Engineer: Which surface does this nanobody cover on 6-carboxy-5,6,7,8-tetrahydropterin synthase from Vibrio?

The target sequence is: MKTAMYIDDLTAIDFSVYDGTDIKGDSISLSVMVTGEENETGMISDFGKIKPKLKFICDEEVDHRLVCDSRYLTVDNDRSAGEFPVSGGIIHAQGPSVMFCAIPMVSEDYVADIKHYLITKFCQAMPEFEFEIELTRSTTASFQYNHGLKLHDGNCQRIIHGHSSDLEIQINGQTCPKHHDWMAANLNGKHFFNANDVAVGEERTTVRYSASQGDFEVQIPNQLVEIVQGEPSIENISKHIAVLVKDLNPDAHSVRVKVSEGLSKGAVTLA

The starting binder is: DVQLQASGGGSVQAGGSLRLSCVASQNIVLVKSMGWYRQVPGSQRERVALIAPGFIEYAGSVEGRFTISRDNAKNSIYLQMNNLKPEDSAVYYCRALLYRPYWGQGTQVTVSS

The predicted pose of the binder on its target:
């Protein structure tokens, strides 16, 4: 007879990942099973003790980072630089090493590589337990995107991290699959930047900014860049989408855009 | 910021043709949509044609007579206007949408009966 504790939906992890072909944003929910010896009270562990520790590891190791194979990175002290071949060019990124999550990327599905990495980190932190992890991604996401929030004082300042997003568009109170599909296809895989932060070149856009974690720079092929007004927060992304939909439908009496930033949260714009 | 320069207006007889051109100052691969609008004195601007990736629309009054096209290599859009009518007389403006709209200066089209 074998007994384990479980925690469903312990945390969400939002990240960007280079999968060998593209940089995409994604959002996953983590569930875990914990096996170990029971104490004198018949408990493997206290949920109030183990849950914060596991969440902290996820937050520190993967969340709000660009996940990639270490072979694409050059590390110099506390800074890293990477070159990522993509369709139509190369993405160059450099900044504080904390903006990256360097792991062996050997699986066909990067979720499996992240799972293995997190199990290793959990076991290192708490060798008295055995862990099984389930990582669940959205099957209904409309698109995936990448961004960084220059004015953010926390991890959202990292110039490449991302999310999967659900999208709902209503025009005059009616859902519109044509505009939904067009918008999702147009935004998928994009890197969102403030119009004030971009230097648009002939083939690539350069973005540089400084924030509390350090100095960031990227160069991204123009076709992968989405320029918005203001910081590329989910609020301003929802406004941006509403502007584009209204432009396609100038006679519409109302436009409602609902877009998520990862799982179960986001913004709504009524225009 | 995007600067737009429209050209190709002029005077023609009814049934004639004109081709409008609009050249953008920036790489139009970043632009989400472009279009042609027209305005007669005392009226609001009306959209005549729109082009976006996988998306072309015309005003009903010009459908079948006007054709919008895009040339990314030249950072340009065009409006081929055939079988022109006196009702098509207006100032024509090109417009680009990036994160906000940008307008070109107008070019006058005059169709005499």
């Amino acid at each position: 007879m074998k007994t384990a504790m479980y925690i469903d939906d312990l945390t969400a992890i939002d990240f960007s990942v280079y999968d060998g072909t593209d940089i995409k944003g994604d959002s996953i929910s983590l569930s875990v099973m914990v096996t170990g010896e029971e104490n004198e009270t018949g408990m493997i562990s206290d949920f109030g003790k183990i849950k914060p520790k596991l969440k902290f590891i996820c937050d520190e190791e993967v969340d709000h980072r660009l996940v990639c194979d270490s072979r694409y990175l050059t590390v110099d002290n506390d800074r890293s630089a990477g070159e990522f071949p993509v369709s139509g060019g190369i993405i160059h990124a450099q900044g504080p090493s904390v903006m990256f999550c360097a792991i062996p990327m050997v699986s066909e599905d990067y979720v499996a590589d992240i799972k293995h990495y997190l199990i290793t980190k959990f076991c290192q932190a708490m060798p008295e337990f055995e862990f099984e992890i389930e990582l669940t991604r959205s099957t209904t996401a409309s698109f995936q995107y990448n961004h960084g929030l220059k004015l953010h004082d926390g991890n959202c300042q990292r110039i490449i991290h991302g999310h999967s997003s659900d999208l709902e568009i209503q025009i005059n109170g009616q859902t519109c699959p044509k505009h939904h599909d067009w918008m999702a296809a147009n935004l998928n895989g994009k890197h969102f930047f403030n119009a004030n932060d971009v230097a648009v070149g002939e083939e690539r856009t350069t973005v540089r900014y400084s924030a509390s974690q350090g100095d960031f720079e990227v160069q991204i092929p123009n076709q992968l860049v989405e320029i918005v007004q203001g910081e590329p927060s989910i609020e301003n992304i929802s406004k941006h989408i509403a502007v584009l939909v209204k432009d396609l439908n100038p006679d519409a009496h109302s436009v409602r855009v609902k877009v998520s930033e990862g799982l179960s949260k986001g913004a709504v714009t009524l225009a | 910021d995007v600067q737009l320069q429209a050209s190709g207006g002029g005077s023609v007889q009814a049934g004639g043709s004109l081709r409008l051109s609009c050249v953008a100052s920036q790489n139009i691969v970043l632009v989400k949509s472009m279009g042609w609008y027209r305005q007669v004195p005392g009226s609001q601007r009306e959209r005549v044609a729109l082009i976006a990736p996988g998306f072309i629309e015309y005003a009903g009054s010009v459908e079948g007579r006007f054709t919008i096209s895009r040339d990314n290599a030249k950072n340009s859009i065009y409006l081929q206007m055939n079988n022109l009518k006196p009702e098509d007389s207006a100032v024509y403006y090109c417009r680009a949408l990036l994160y906000r709209p940008y307008w070109g200066q107008g070019t006058q089209v005059t169709v005499s009966s």

Analyst: It covers helices, strands and loops toward the target's C-terminus, where hydrophobic patches lie among charged residues. All structures and binding effects here are computed, not measured. Numbering is sequential along each chain, not an antibody scheme. Each variant is compared with the template, the best design so far.

Engineer: What do V29F, G54F, E57D and P101E, spread across the CDRs, do together?

Analyst: The modelled interface deteriorates sharply. Binder V29 rests against target N222 and Q223, whereas F29 finds no lasting partner, and neighbouring L30 loses target I227. Binder F54 and P53 gain packing on target W182, while D57 and E101 make no stable contact. Disturbed CDR1 packing may outweigh the gains, but no change is isolated.

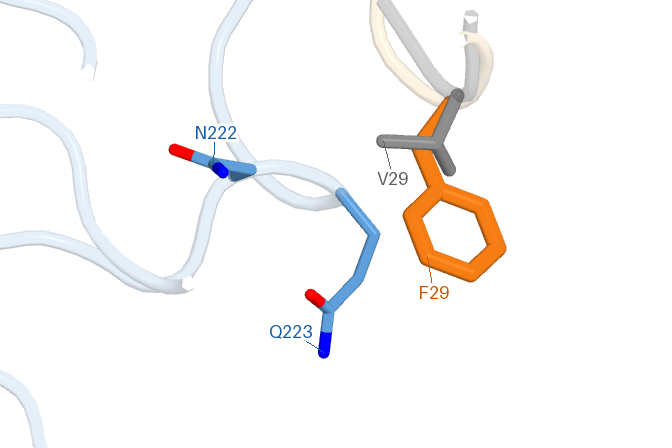
V29F near target N222 and Q223, with the old side chain gray, the new one orange and target residues blue. Throughout, dashed lines are the polar contacts of just the one model drawn; some don't hold up in repeat predictions, and the text doesn't count them.

Engineer: And R95D with Y99F, in CDR3?

Analyst: Predicted binding is reduced. Binder F99 keeps the tyrosine's packing on target A195, I227, V228 and Q229. D95, however, loses the arginine's salt bridge to target D247, and binder S33 loses its hydrogen bond there too. Putting an acid near an acid is the likelier cause.

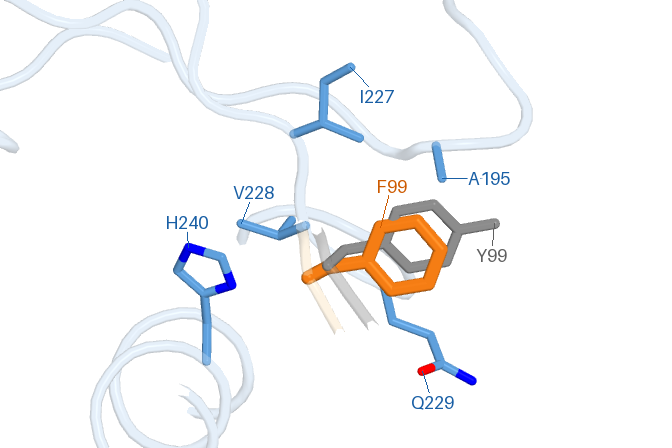
Y99F with target A195, I227, V228, Q229 and H240.

Engineer: What about R95Y alone?

Analyst: Predicted binding is essentially unchanged. The tyrosine replaces the salt bridge with a hydrogen bond and packing on target D247, suggesting that a neutral partner can serve this aspartate. The starting design remains the template.

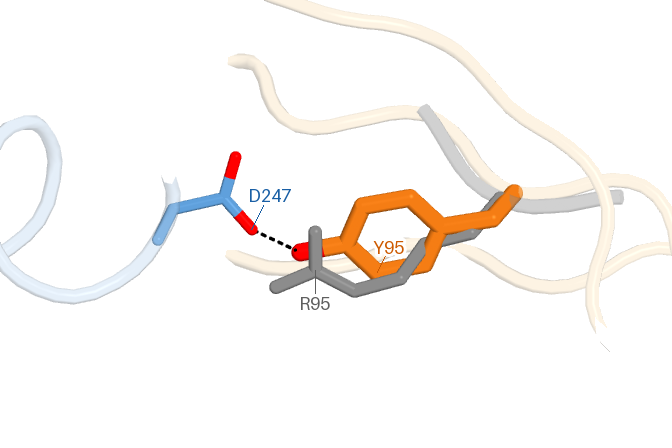
R95Y beside target D247.

Engineer: How does P53L in CDR2 fare?

Analyst: Predicted affinity is about the same. Both residues hydrogen-bond to target W182 through their backbone, and leucine adds no packing. The change is not kept.

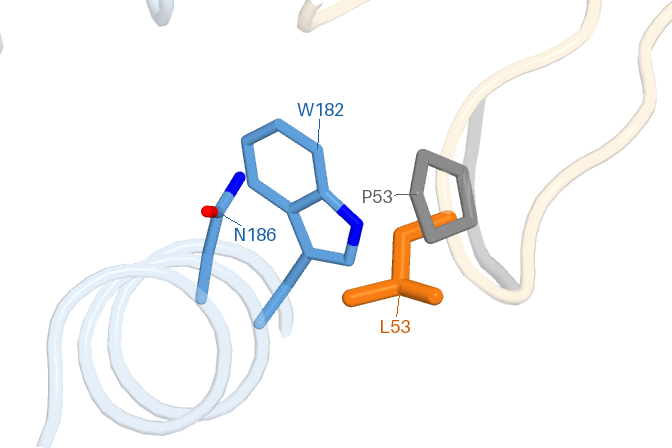
P53L with target W182 and N186.

Engineer: What happens with K32S, S33H, F55Q and Y99V, across the CDRs?

Analyst: They are predicted to diminish binding, and the pose shifts. Binder S32 gives up the lysine's salt bridge to target E226, and the smaller V99 retains only target Q229. Binder H33 trades target D247 for E226 and L244, while Q55 moves to target W182 and N186. These new contacts apparently fail to offset the losses.

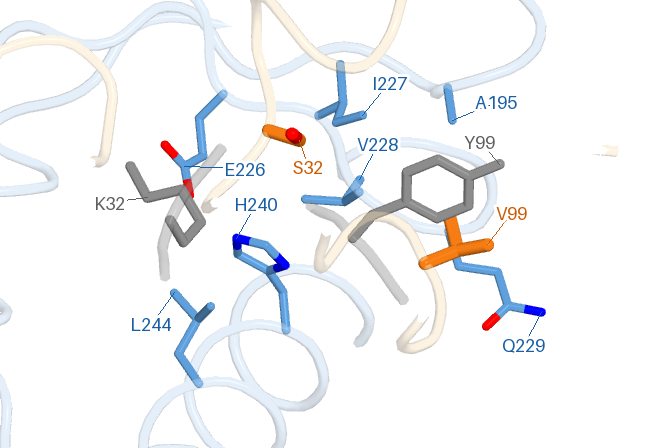
Y99V and K32S with target A195, E226, I227, Q229 and L244.

Engineer: And P53M with F55K, in CDR2?

Analyst: The modelled interface improves, making this the new template. Binder M53 keeps the backbone hydrogen bond and adds packing on target W182, N186 and L244. Binder K55 lies against target W182, where phenylalanine touched K178 and L248. Long, flexible side chains may suit this helical surface, though neither can take the credit alone.

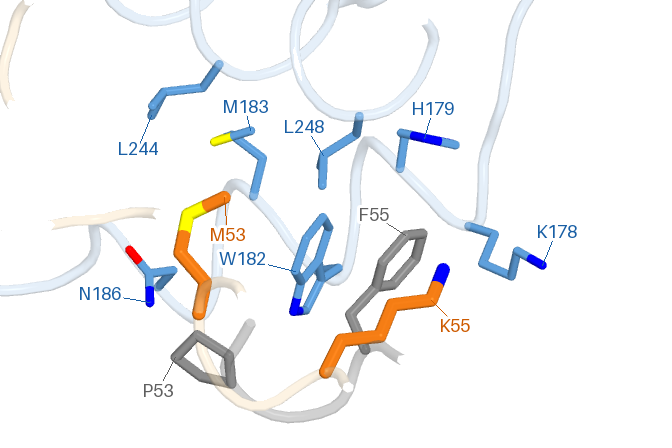
P53M and F55K with target K178, W182, N186, L244 and L248.

Engineer: What does K32M in CDR1 do?

Analyst: Predicted affinity is much lower. The lysine forms a salt bridge with target E226, hydrogen-bonds to N186 and packs on L244. Methionine is similar in length but uncharged, and touches only target H240. The lysine's polar contacts seem worth far more than any repulsion from nearby target K190.

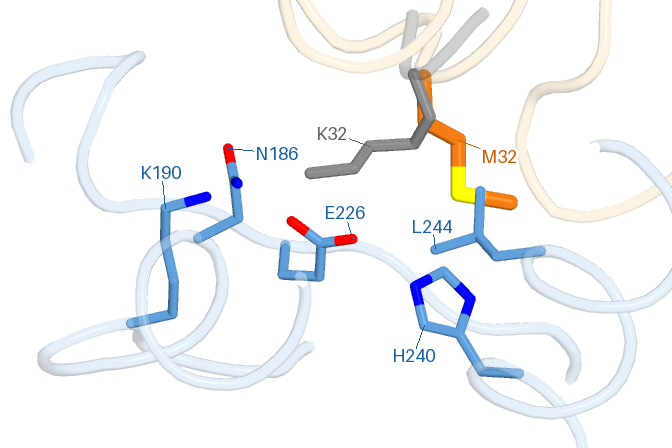
K32M among target N186, K190, E226, H240 and L244.

Engineer: How about N27Q in CDR1 with Y99N in CDR3?

Analyst: Predicted binding is reduced. Binder Q27 still touches target V200 but loses the hydrogen bond to the G201 backbone. Binder N99 gains a hydrogen bond to target Q229 yet leaves I227 and V228, and binder K32 loses target N186. Either change could be responsible.

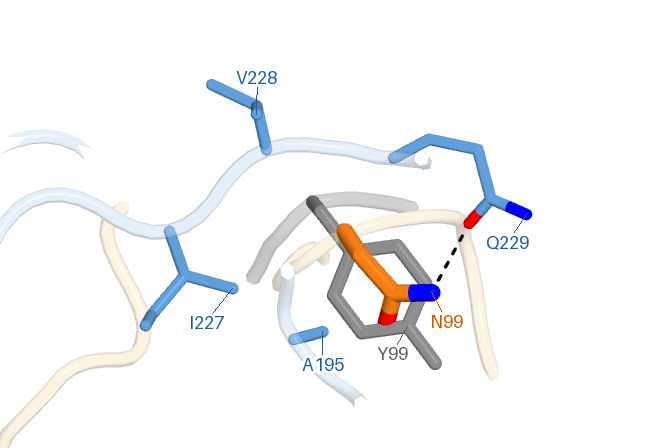
Y99N with target A195, I227, V228 and Q229.

Engineer: What comes of A52P and M53P, in CDR2?

Analyst: The modelled interface deteriorates. Binder P52, like alanine, only grazes the target. P53 still packs on target W182 but loses the hydrogen bond and the reach to N186 and L244, while binder K55 comes off W182. Adjacent prolines may restrict the loop too much.

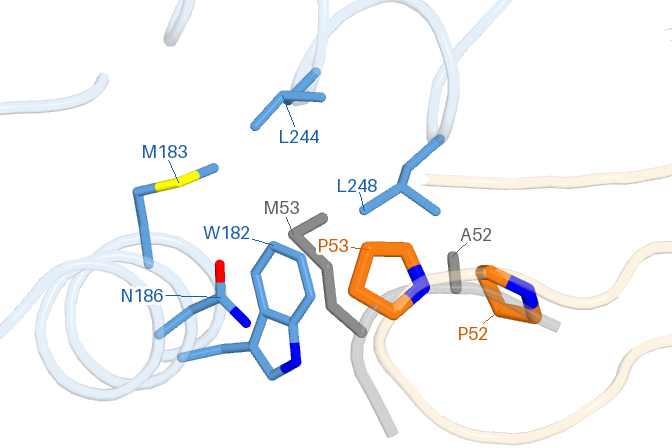
M53P and A52P with target W182, N186, L244 and L248.

Engineer: And Y99R by itself?

Analyst: It is predicted to diminish binding greatly. Arginine retains target Q229 but abandons A195, I227 and V228. That largely hydrophobic patch probably suits a flat ring better than a charged chain.

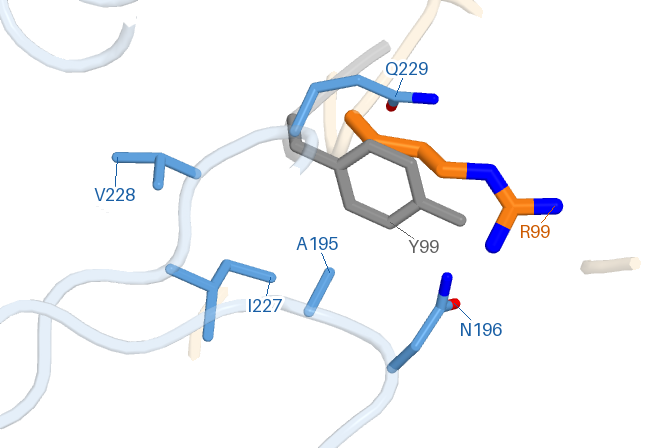
Y99R with target A195, I227, V228 and Q229.

Engineer: What does V31G in CDR1 do?

Analyst: Predicted affinity is higher, and this becomes the template. Valine has no stable contact and glycine merely brushes target N186, so local contacts explain little. The pose shifts: binder Q26 settles on target V200, G201 and E202, while binder V29 and L30 leave target N222. Glycine's backbone freedom may let the loop reseat.

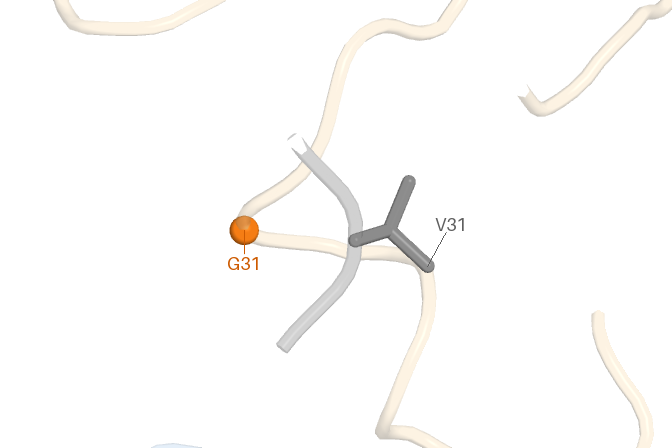
V31G, with the old binder laid onto the new pose.

Engineer: What about L50I, A52G and M53P in CDR2, plus L98I in CDR3?

Analyst: Predicted binding is improved, and all four enter the template. Binder I98 packs on target I227, which leucine only skims. Binder I50 and G52 have just glancing contacts, and P53 keeps target N186 while releasing M183 and L248. Hydrogen bonds appear from the binder's G31 backbone to target N186 and from binder K55 to target N249. Credit cannot be divided, but M53P now appears in a better variant as well as a worse one, so its context probably matters.

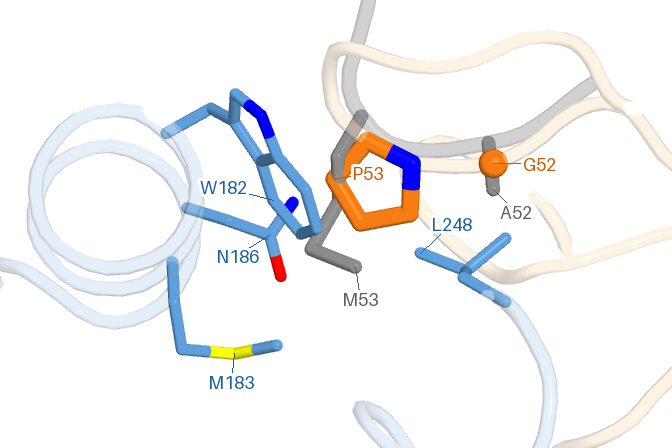
M53P and A52G with target W182, M183, N186 and L248.

Engineer: How does K55F, restoring the starting residue, fare?

Analyst: Predicted affinity is lower. Both side chains pack on target L248, but only lysine hydrogen-bonds to its backbone and to N249. The bond from binder G31 to target N186 also goes. In this pose, position 55 appears to benefit from a polar tip.

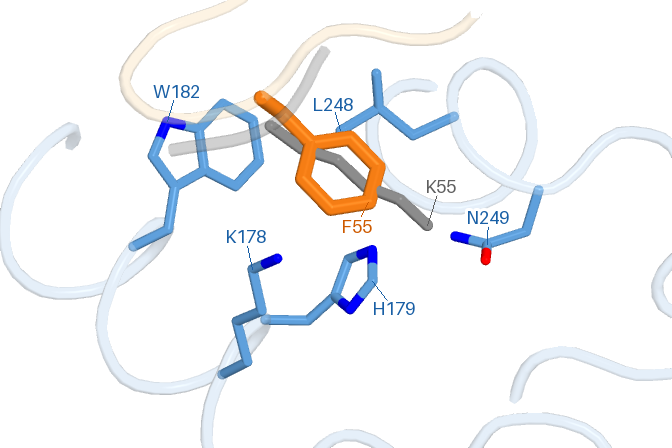
K55F with target W182, L248 and N249.

Engineer: And S33I in CDR1 with G52Y in CDR2?

Analyst: Predicted binding is roughly unchanged, so the template stays. Both larger residues pack on target W182 and L248, and I33 also reaches L244. However, the serine's hydrogen bond to target D247 disappears, as do those from binder G31 and K55. Added packing and lost polar contacts seem to cancel.

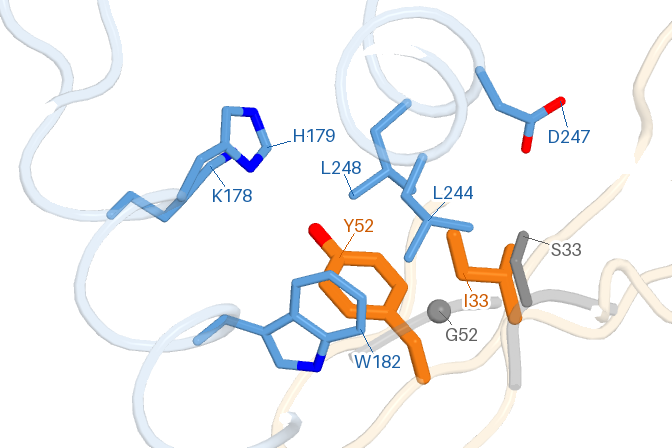
S33I and G52Y with target W182, L244, D247 and L248.

Engineer: What do N27L, I28L and G31V in CDR1 do with R95E in CDR3?

Analyst: The modelled interface deteriorates severely, and no reliable pose emerges. In the template, binder N27 hydrogen-bonds to target E202 and N222, I28 packs on target V200, N222, V225 and I227, and G31 bonds to target N186. R95E also replaces target D247's salt-bridge partner with an acid. Any of these changes could contribute, but there are no dependable new contacts to examine.

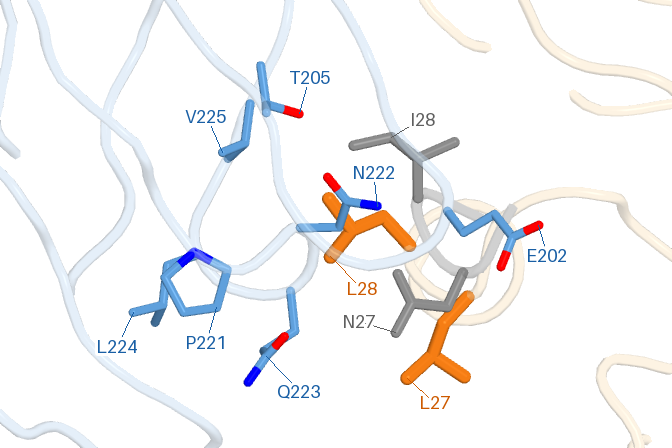
I28L and N27L near target E202, N222 and V225, with the variant laid onto the template's pose.

Engineer: Which design is best overall?

Analyst: The template carrying V31G, L50I, A52G, F55K and L98I, with proline restored at 53. Its predicted binding is greatly improved over the start, and its interface is modelled with confidence.

Its sequence is: DVQLQASGGGSVQAGGSLRLSCVASQNIVLGKSMGWYRQVPGSQRERVAIIGPGKIEYAGSVEGRFTISRDNAKNSIYLQMNNLKPEDSAVYYCRALIYRPYWGQGTQVTVSS

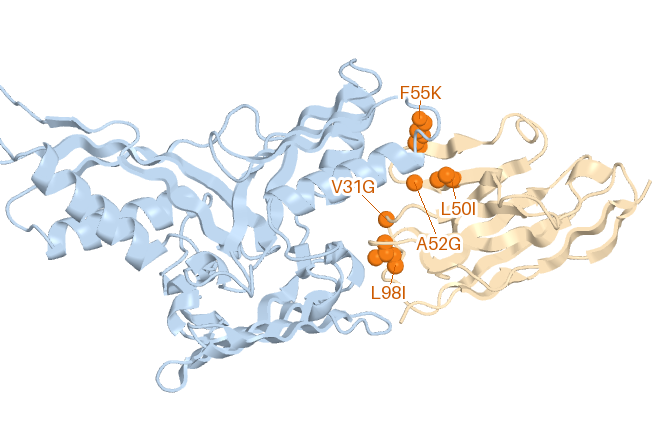
The final complex, with the target pale blue, the binder pale orange and side chains that differ from the start as orange spheres.

Engineer: What does this target want from a binder?

Analyst: The predictions favor lysine at binder position 32 for target E226, a ring such as tyrosine at 99 over target A195, I227 and V228, and arginine or tyrosine at 95 for target D247. In the final pose, they favor glycine at 31 and lysine at 55, reaching target L248 and N249. Binder Q26 and N27 hold the target loop around E202, while hydrophobic I28 and I98 cover target I227 and L97 covers target L244. The predictions argue against methionine at 32 and arginine at 99 and, less directly, against acids at 95, small residues at 99, paired prolines at 52 and 53, and bulk that displaces hydrogen bonds.